# Design review: a minibinder for an AMP-binding enzyme C-terminal domain

The target is an AMP-binding enzyme C-terminal domain-containing protein from Pseudomonadota.

Target sequence: MSLFEEGGYINRLPARRSLAVLIEHNAIAQCAVIGVNDERMGEVGCAYIVRIPDQTIDDAELISWCRTRMANYKVPRYVRFIDQMPVNASNKIIKAQLSDHFSAQMDVV

Starting binder sequence: SNEPAYRILELLESVLDDPNATASELERALSAFKDFAYLAENGEPGYKAGVNFFALVQLADEVEEKLDAQ

Structure prediction before any mutation:
């Protein structure tokens, strides 16, 4: 689901095709894709990844892997690794907390 | 609007909203989106997303799903 509270119809659509490819990677336990702000493109995809224990992969490796398996426009422009997905009482991912996480990291620059 | 991003949005929405959209119409919409995405990704002036690019990708995914169901 889109994280934009006041967003139009576009902001509510899931990233199903990118997620379907990402979950095939042997190092990924969970993933979520959110839209994040981009000056040029409005929003681009950011993949939030929980790695399988004892697996290592960095963002460049995952992006390169995605490029061999999906059209370039589906490849997330950002990848972030976290230990645990933020979930609500119903175990649904709280994408707003992922969006807050992304914003906090960009502000550190 | 003459802005390319808005035209792509309208095109993708029109084929998704049309229960009678043909495979050819879906394919043409996807091709137009892919051309737009290539230009936008390569920094072509006038191809900034005045509309949310991430959302356009999601609409294109839906068009692909509809095409696959043909």
């Amino acid at each position: 689901m889109s994280l934009f509270e006041e967003g139009g119809y576009i902001n509510r659509l899931p990233a199903r095709r990118s997620l379907a490819v990402l979950i095939e990677h042997n190092a990924i336990a969970q993933c979520a894709v959110i839209g994040v702000n981009d000056e040029r493109m409005g929003e681009v995809g950011c993949a939030y990844i929980v790695r399988i224990p004892d697996q290592t992969i960095d963002d460049a490796e995952l992006i390169s892997w995605c490029r061999t398996r999906m059209a370039n426009y589906k490849v997330p422009r950002y990848v972030r690794f976290i230990d645990q997905m933020p979930v609500n009482a119903s175990n649904k991912i709280i994408k707003a907390q992922l969006s807050d996480h992304f914003s906090a990291q960009m502000d550190v620059v | 609007s003459n802005e390319p991003a808005y035209r792509i949005l309208e095109l993708l929405e029109s084929v998704l909203d049309d229960p009678n959209a043909t495979a050819s119409e879906l394919e043409r919409a996807l091709s137009a989106f892919k051309d737009f995405a290539y230009l936008a990704e390569n920094g072509e002036p006038g191809y900034k997303a005045g509309v949310n690019f991430f959302a356009l990708v999601q609409l294109a995914d839906e068009v692909e799903e509809k095409l696959d169901a043909q």

Every structure and every outcome below is computed; none of it has been measured in an assay.

## Step 1: A40W with F53L

The first step makes two changes to the binder, A40W in helix 2 and F53L at the start of helix 3. Together they are predicted to diminish binding, so the incumbent stays the starting design. There, the binder's A40 makes a backbone hydrogen bond to the target's R40 and touches the target's M41, while the binder's F53 rests on M41 and pairs with it backbone to backbone. With both changes in place, the model no longer settles on a reliable placement for either residue. Tryptophan is much larger than alanine and may not fit, but the step can't say which change does the harm.

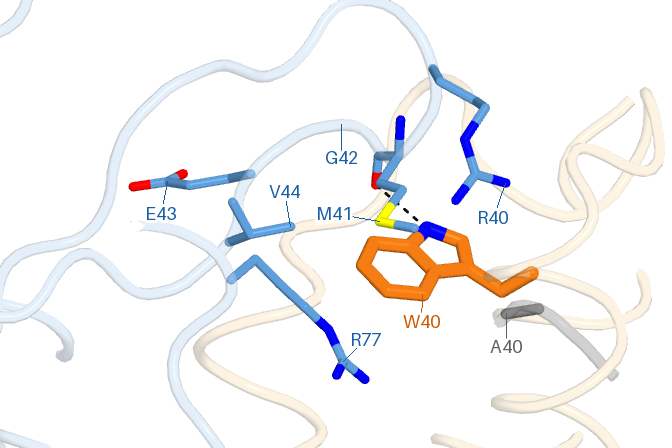
A40W in close-up, with the old side chain in gray, the new one in orange, and target residues including R40, M41 and E43 in blue. Each close-up shows one of several predicted models, with close polar atoms joined by dashes; only those that persist from model to model count as bonds in the text.

## Step 2: F53K

F53K, made alone on the starting design, is disfavored by the calculation, and the incumbent stands. The binder's F53 lies against the target's M41 and shares a backbone-to-backbone hydrogen bond with it. For K53 the model gives no dependable position, so its new contacts can't be read. A likely reason for the drop is that a charged lysine is a poor replacement for a greasy aromatic ring beside a methionine.

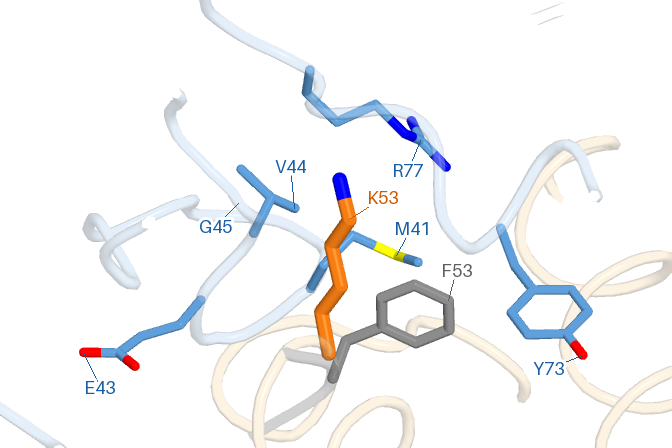
F53K, with the variant laid onto the earlier design's pose, near the target's M41, E43, V44 and Y73.

## Step 3: N52G

N52G sits in the binder loop just before helix 3. It is predicted to be harmless, neither better nor worse than the incumbent, and is not carried forward. N52 forms a hydrogen bond with the target's E43 and packs against it. G52 has no side chain to do this and only grazes the target's M41, G42 and E43. Meanwhile the binder's F53 picks up contact with the target's Y73, which may offset the loss.

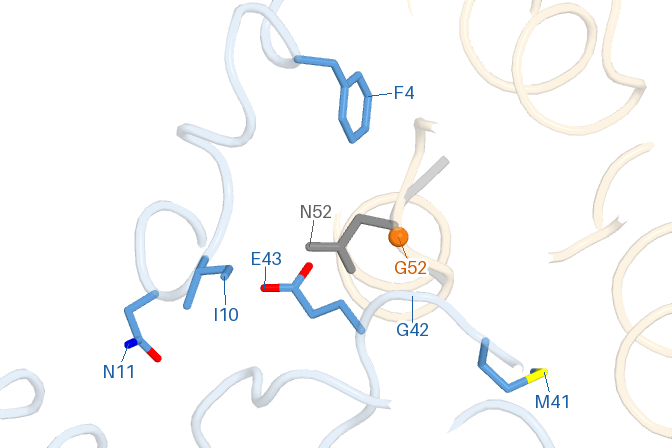
N52G in close-up, with the target's M41, G42 and E43 among the residues drawn.

## Step 4: K34R

K34R swaps one positively charged side chain for another in helix 2. The modelled interface neither improves nor deteriorates, and the incumbent is unchanged. Both K34 and R34 lie against the target's Y73. Small contacts appear elsewhere, from the binder's F53 to Y73 and from its L59 to the target's I10, without moving the result. The similar size and equal charge of the two side chains probably explain the tie.

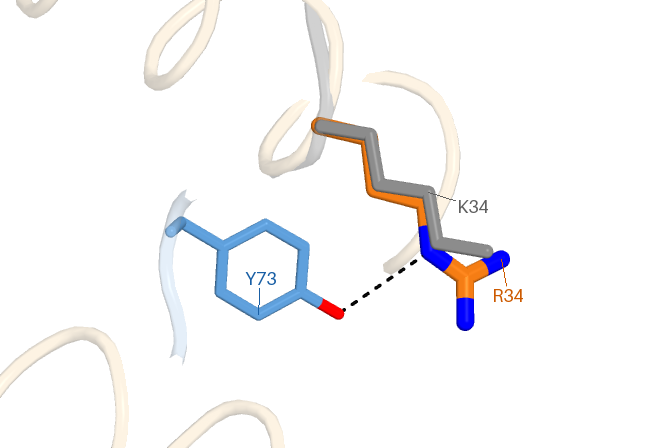
K34R in close-up beside the target's Y73.

## Step 5: K34V with E41D

This step pairs K34V with E41D, both in helix 2. The pair scores level with the incumbent, and neither change is kept. V34 still packs against the target's Y73, as K34 does. D41 keeps E41's hydrogen bond to the target's N72 and its salt bridge with the target's R77, but gives up contact with Y73. Aspartate carries the same charge as glutamate on a shorter side chain, which fits the charged contact surviving while the packing goes.

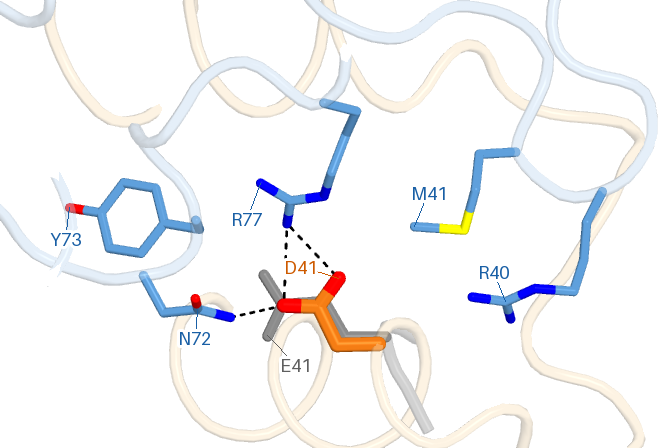
E41D in close-up, with the target's N72, Y73 and R77 among the residues drawn.

## Step 6: A60I

A60I, in the middle of helix 3, is predicted to boost binding by a large margin. It is carried forward, and the starting design plus A60I becomes the incumbent. A60 has no lasting contact with the target, whereas I60 lightly touches the target's Y73 and K74. The binder's F53 also gains contact with Y73, and its D61 gains a hydrogen bond to the backbone of the target's R17. The larger greasy side chain probably helps cover Y73, though such light contact is a thin explanation for so large a gain.

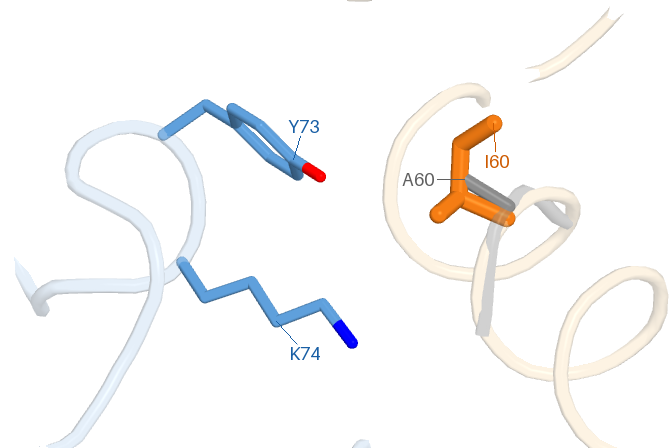
A60I in close-up, with the target's Y73 and K74.

## Step 7: K34E with E65D

On the new incumbent, K34E reverses a charge in helix 2 and E65D shortens an acidic side chain in helix 3. The pair is predicted to be helpful, and both changes are carried forward. E34 still packs on the target's Y73, just as K34 does. D65 keeps E65's salt bridge with the target's R16 and adds one with R17, while I60 now packs more firmly on Y73. The extra pairing of opposite charges at R17 is a plausible source of the gain, but the two changes are never separated, so K34E may matter as much.

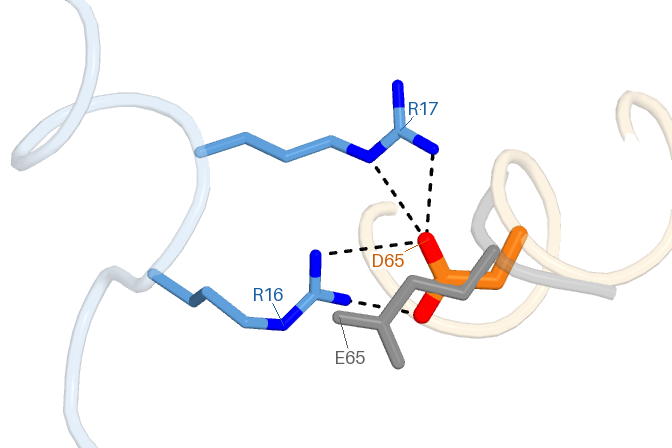
E65D in close-up, with the target's R16 and R17.

## Step 8: N52S

N52S returns to the loop before helix 3. This change scores above the incumbent and is carried forward. S52 keeps both things N52 does, the hydrogen bond to the target's E43 and the packing against it. What is new is next door, where the backbone of the binder's F53 now bonds with the backbone of E43 as well as that of M41. Serine is smaller than asparagine and still polar, which may let the loop sit closer without giving up its hydrogen bond.

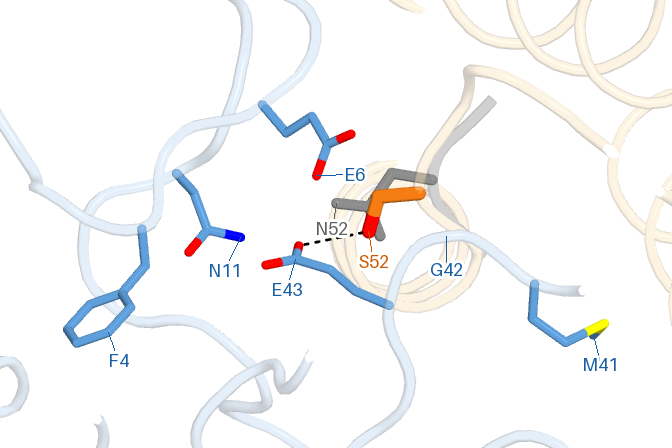
N52S in close-up, with the target's M41, G42 and E43 among the residues drawn.

## Step 9: F54I

F54I changes the second phenylalanine of helix 3. The modelled interface deteriorates, and the incumbent keeps F54. That ring reaches a broad strip of the target: A15, V33, I34, G35, E43, V44 and G45. I54 keeps the backbone hydrogen bond with E43 and still touches G35, E43 and V44, and it meets P14, but it loses A15, V33, I34 and G45. The binder's V57 and Q58 lose contacts too. Isoleucine is greasy but smaller than phenylalanine, so it probably leaves part of this surface uncovered.

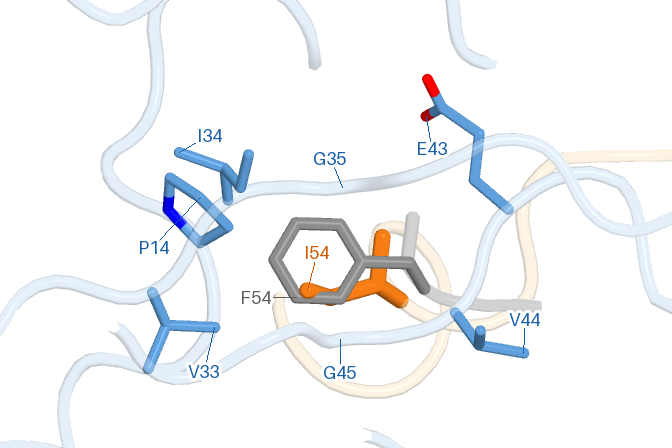
F54I in close-up, with the target's V33, I34, G35 and V44 among the residues drawn.

## Step 10: V57K

V57K puts a positive charge on the target-facing side of helix 3. It is strongly disfavored by the calculation, and V57 stays. V57 packs on the target's Y73 and K74, while K57 has no placement the model trusts. A lysine set near the target's own K74 brings like charges together, which is the likeliest problem.

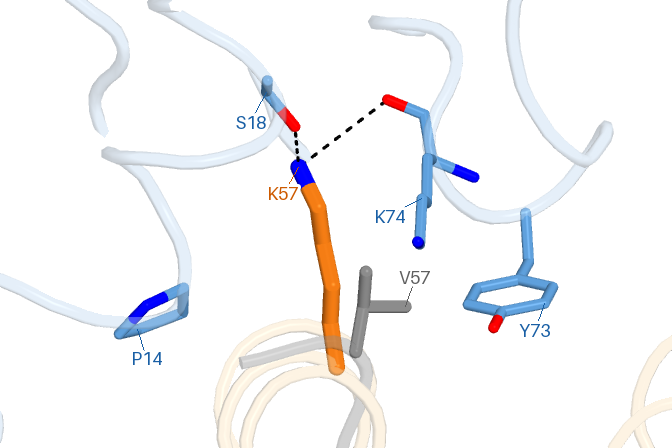
V57K in close-up, with the target's P14, S18, Y73 and K74.

## Step 11: Y47A with A55L

Here Y47A, in the loop, is combined with A55L, in helix 3. The pair is predicted to be harmless, leaving the incumbent as it is. Y47 only brushes the target's R40, and A47 does the same. A55 packs on the target's I10, but L55 finds no steady partner, and contacts from the binder's Q58 to A15 and from I60 to Y73 also drop out. Those losses would suggest a decline, so the contacts don't explain the tie.

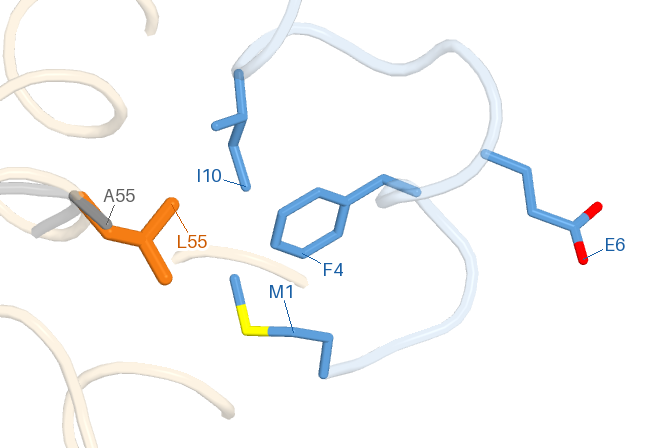
A55L in close-up, with the target's M1, F4, E6 and I10.

## Step 12: F53D

F53D places a negative charge where helix 3 begins. It scores far below the incumbent, which keeps F53. By now F53 packs on both M41 and Y73 of the target and makes backbone hydrogen bonds with M41 and E43. The position of D53 is too uncertain to interpret. As with lysine at this site, the likely fault is a charged side chain where a greasy ring is needed, and aspartate also brings its charge close to the target's acidic E43.

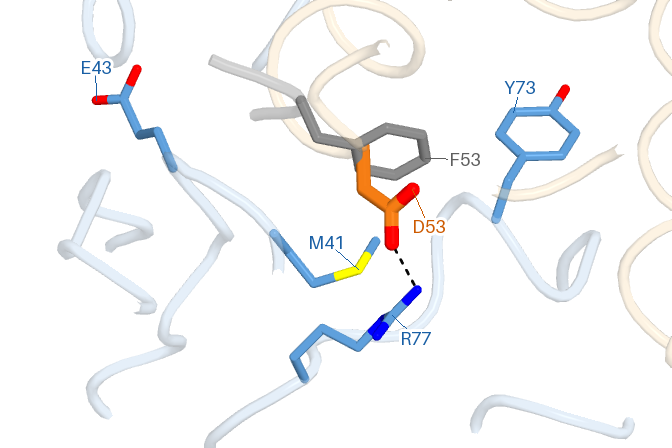
F53D in close-up, with the target's M41, E43, Y73 and R77.

## Step 13: F33L

F33L trims an aromatic side chain in helix 2. It is predicted to be severely harmful, and F33 remains in the incumbent. F33 packs on the target's Y73, a contact L33 fails to hold. The binder's E34 and E41 gain some polar contacts with the target, but A40 loses its packing on M41. Leucine is greasy yet lacks an aromatic ring to set against the tyrosine, which probably accounts for much of the loss.

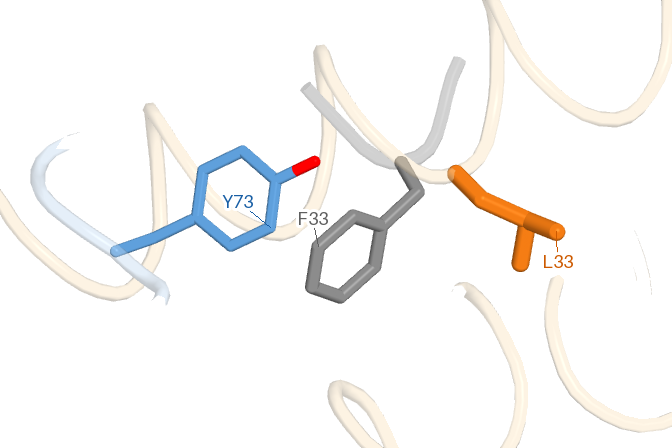
F33L in close-up beside the target's Y73.

## Step 14: P19E with S52G

This step joins P19E, in a loop away from the target, to S52G, in the loop before helix 3. Binding is predicted to diminish sharply, and neither change is kept. Residue 19 touches nothing on the target before or after. S52 loses its hydrogen bond and packing with E43, and F53 loses its backbone bonds to M41 and E43. New contacts from the binder's E41 to R40 and M41 don't make up for this. Glycine lacks serine's polar side chain, but N52G alone is harmless in the starting design, so the blame can't be assigned to S52G.

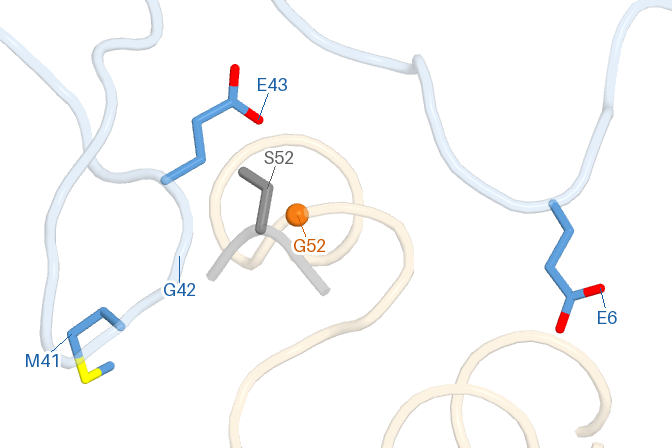
S52G in close-up, with the target's E6, M41, G42 and E43.

## Step 15: G50L

G50L adds a bulky side chain to the same loop. It is disfavored by the calculation, and G50 stays. Neither G50 nor L50 has a steady contact with the target, so the contacts don't explain the result. A large side chain may disturb the loop, whose neighbors do touch the target.

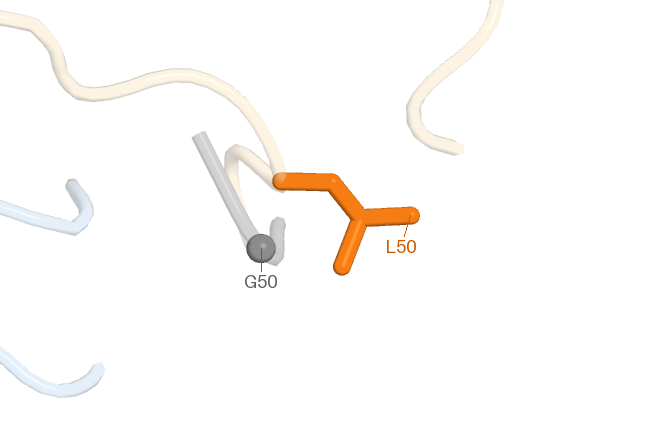
G50L in close-up, where no target residue is close enough to be drawn.

## Step 16: E41D

E41D is tried again, this time alone. It scores neither above nor below the incumbent, so E41 remains. E41 makes a hydrogen bond to the target's N72, and D41 keeps it while adding a salt bridge with R77. That extra charge pairing brings no predicted benefit, which suggests that either acid serves here.

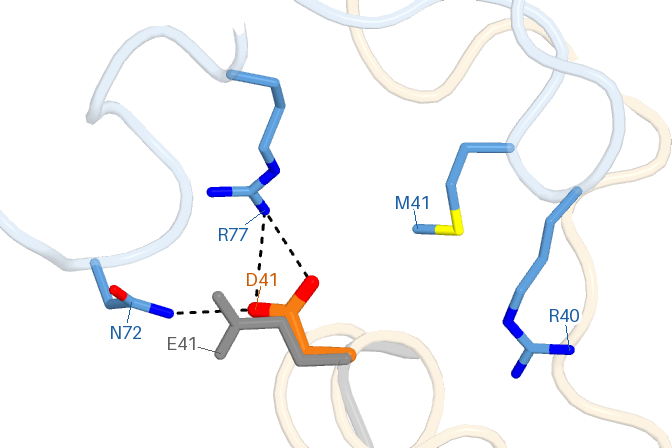
E41D in close-up, with the target's R40, M41, N72 and R77.

## Step 17: L9R

L9R changes a residue in helix 1, away from the interface. It is predicted to be helpful and is carried forward. Neither L9 nor R9 touches the target. Elsewhere, the binder's P45 gains a backbone hydrogen bond to the target's R40, while V57 loses contact with Y73 and Q58 loses its contacts with A15. These mixed shifts don't explain the gain.

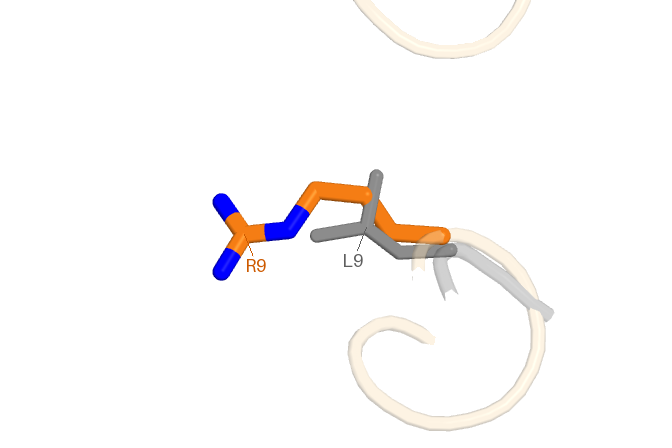
L9R in close-up, where no target residue is close enough to be drawn.

## The resulting design

The best design carries L9R, K34E, N52S, A60I and E65D, and it is predicted to bind far better than the start.

Final binder sequence: SNEPAYRIRELLESVLDDPNATASELERALSAFEDFAYLAENGEPGYKAGVSFFALVQLIDEVEDKLDAQ

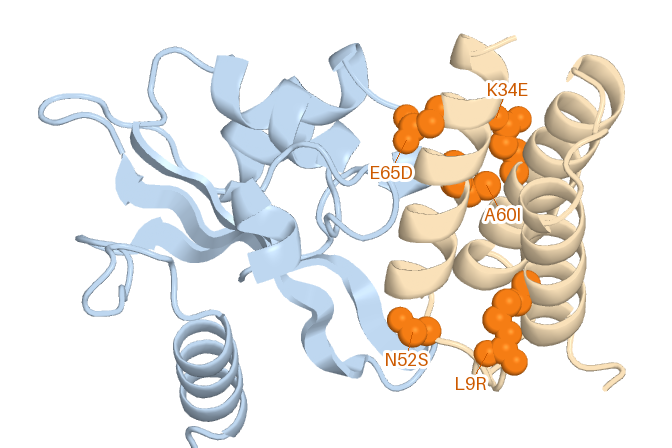
The whole final complex, with the target in pale blue, the binder in pale orange, and the side chains that differ from the start shown as orange spheres.

## What this target wants from a binder

The predictions favor a greasy, partly aromatic face built around the target's Y73 and M41. Position 33 wants phenylalanine, since leucine fares far worse. Position 53 also favors phenylalanine: both charged replacements fail, and leucine fails too, though only alongside A40W. Position 54 wants the full breadth of phenylalanine to cover the strip from V33 to G45. At position 60, isoleucine is far better than alanine, and at 57 valine should not give way to lysine, especially so near the target's K74.

The target's R16, R17 and K74 call for acids. In the final model D61, E64, D65 and D68 all form salt bridges there, although only position 65 is tested, and only together with K34E. At 41, glutamate and aspartate do equally well.

The loop before helix 3 favors a small polar residue at 52, with serine ahead of asparagine. Glycine there is harmless in one setting and part of a sharp loss in another, where P19E comes with it. Position 50 is best left as glycine.

Position 34 is forgiving: lysine, arginine, valine and glutamate all pack on Y73, and glutamate's place in the best design rests on a paired change. Arginine at 9 is favored for reasons the contacts don't show. Above all, avoid charge at 53, lysine at 57 and any trimming of the rings at 33 and 54.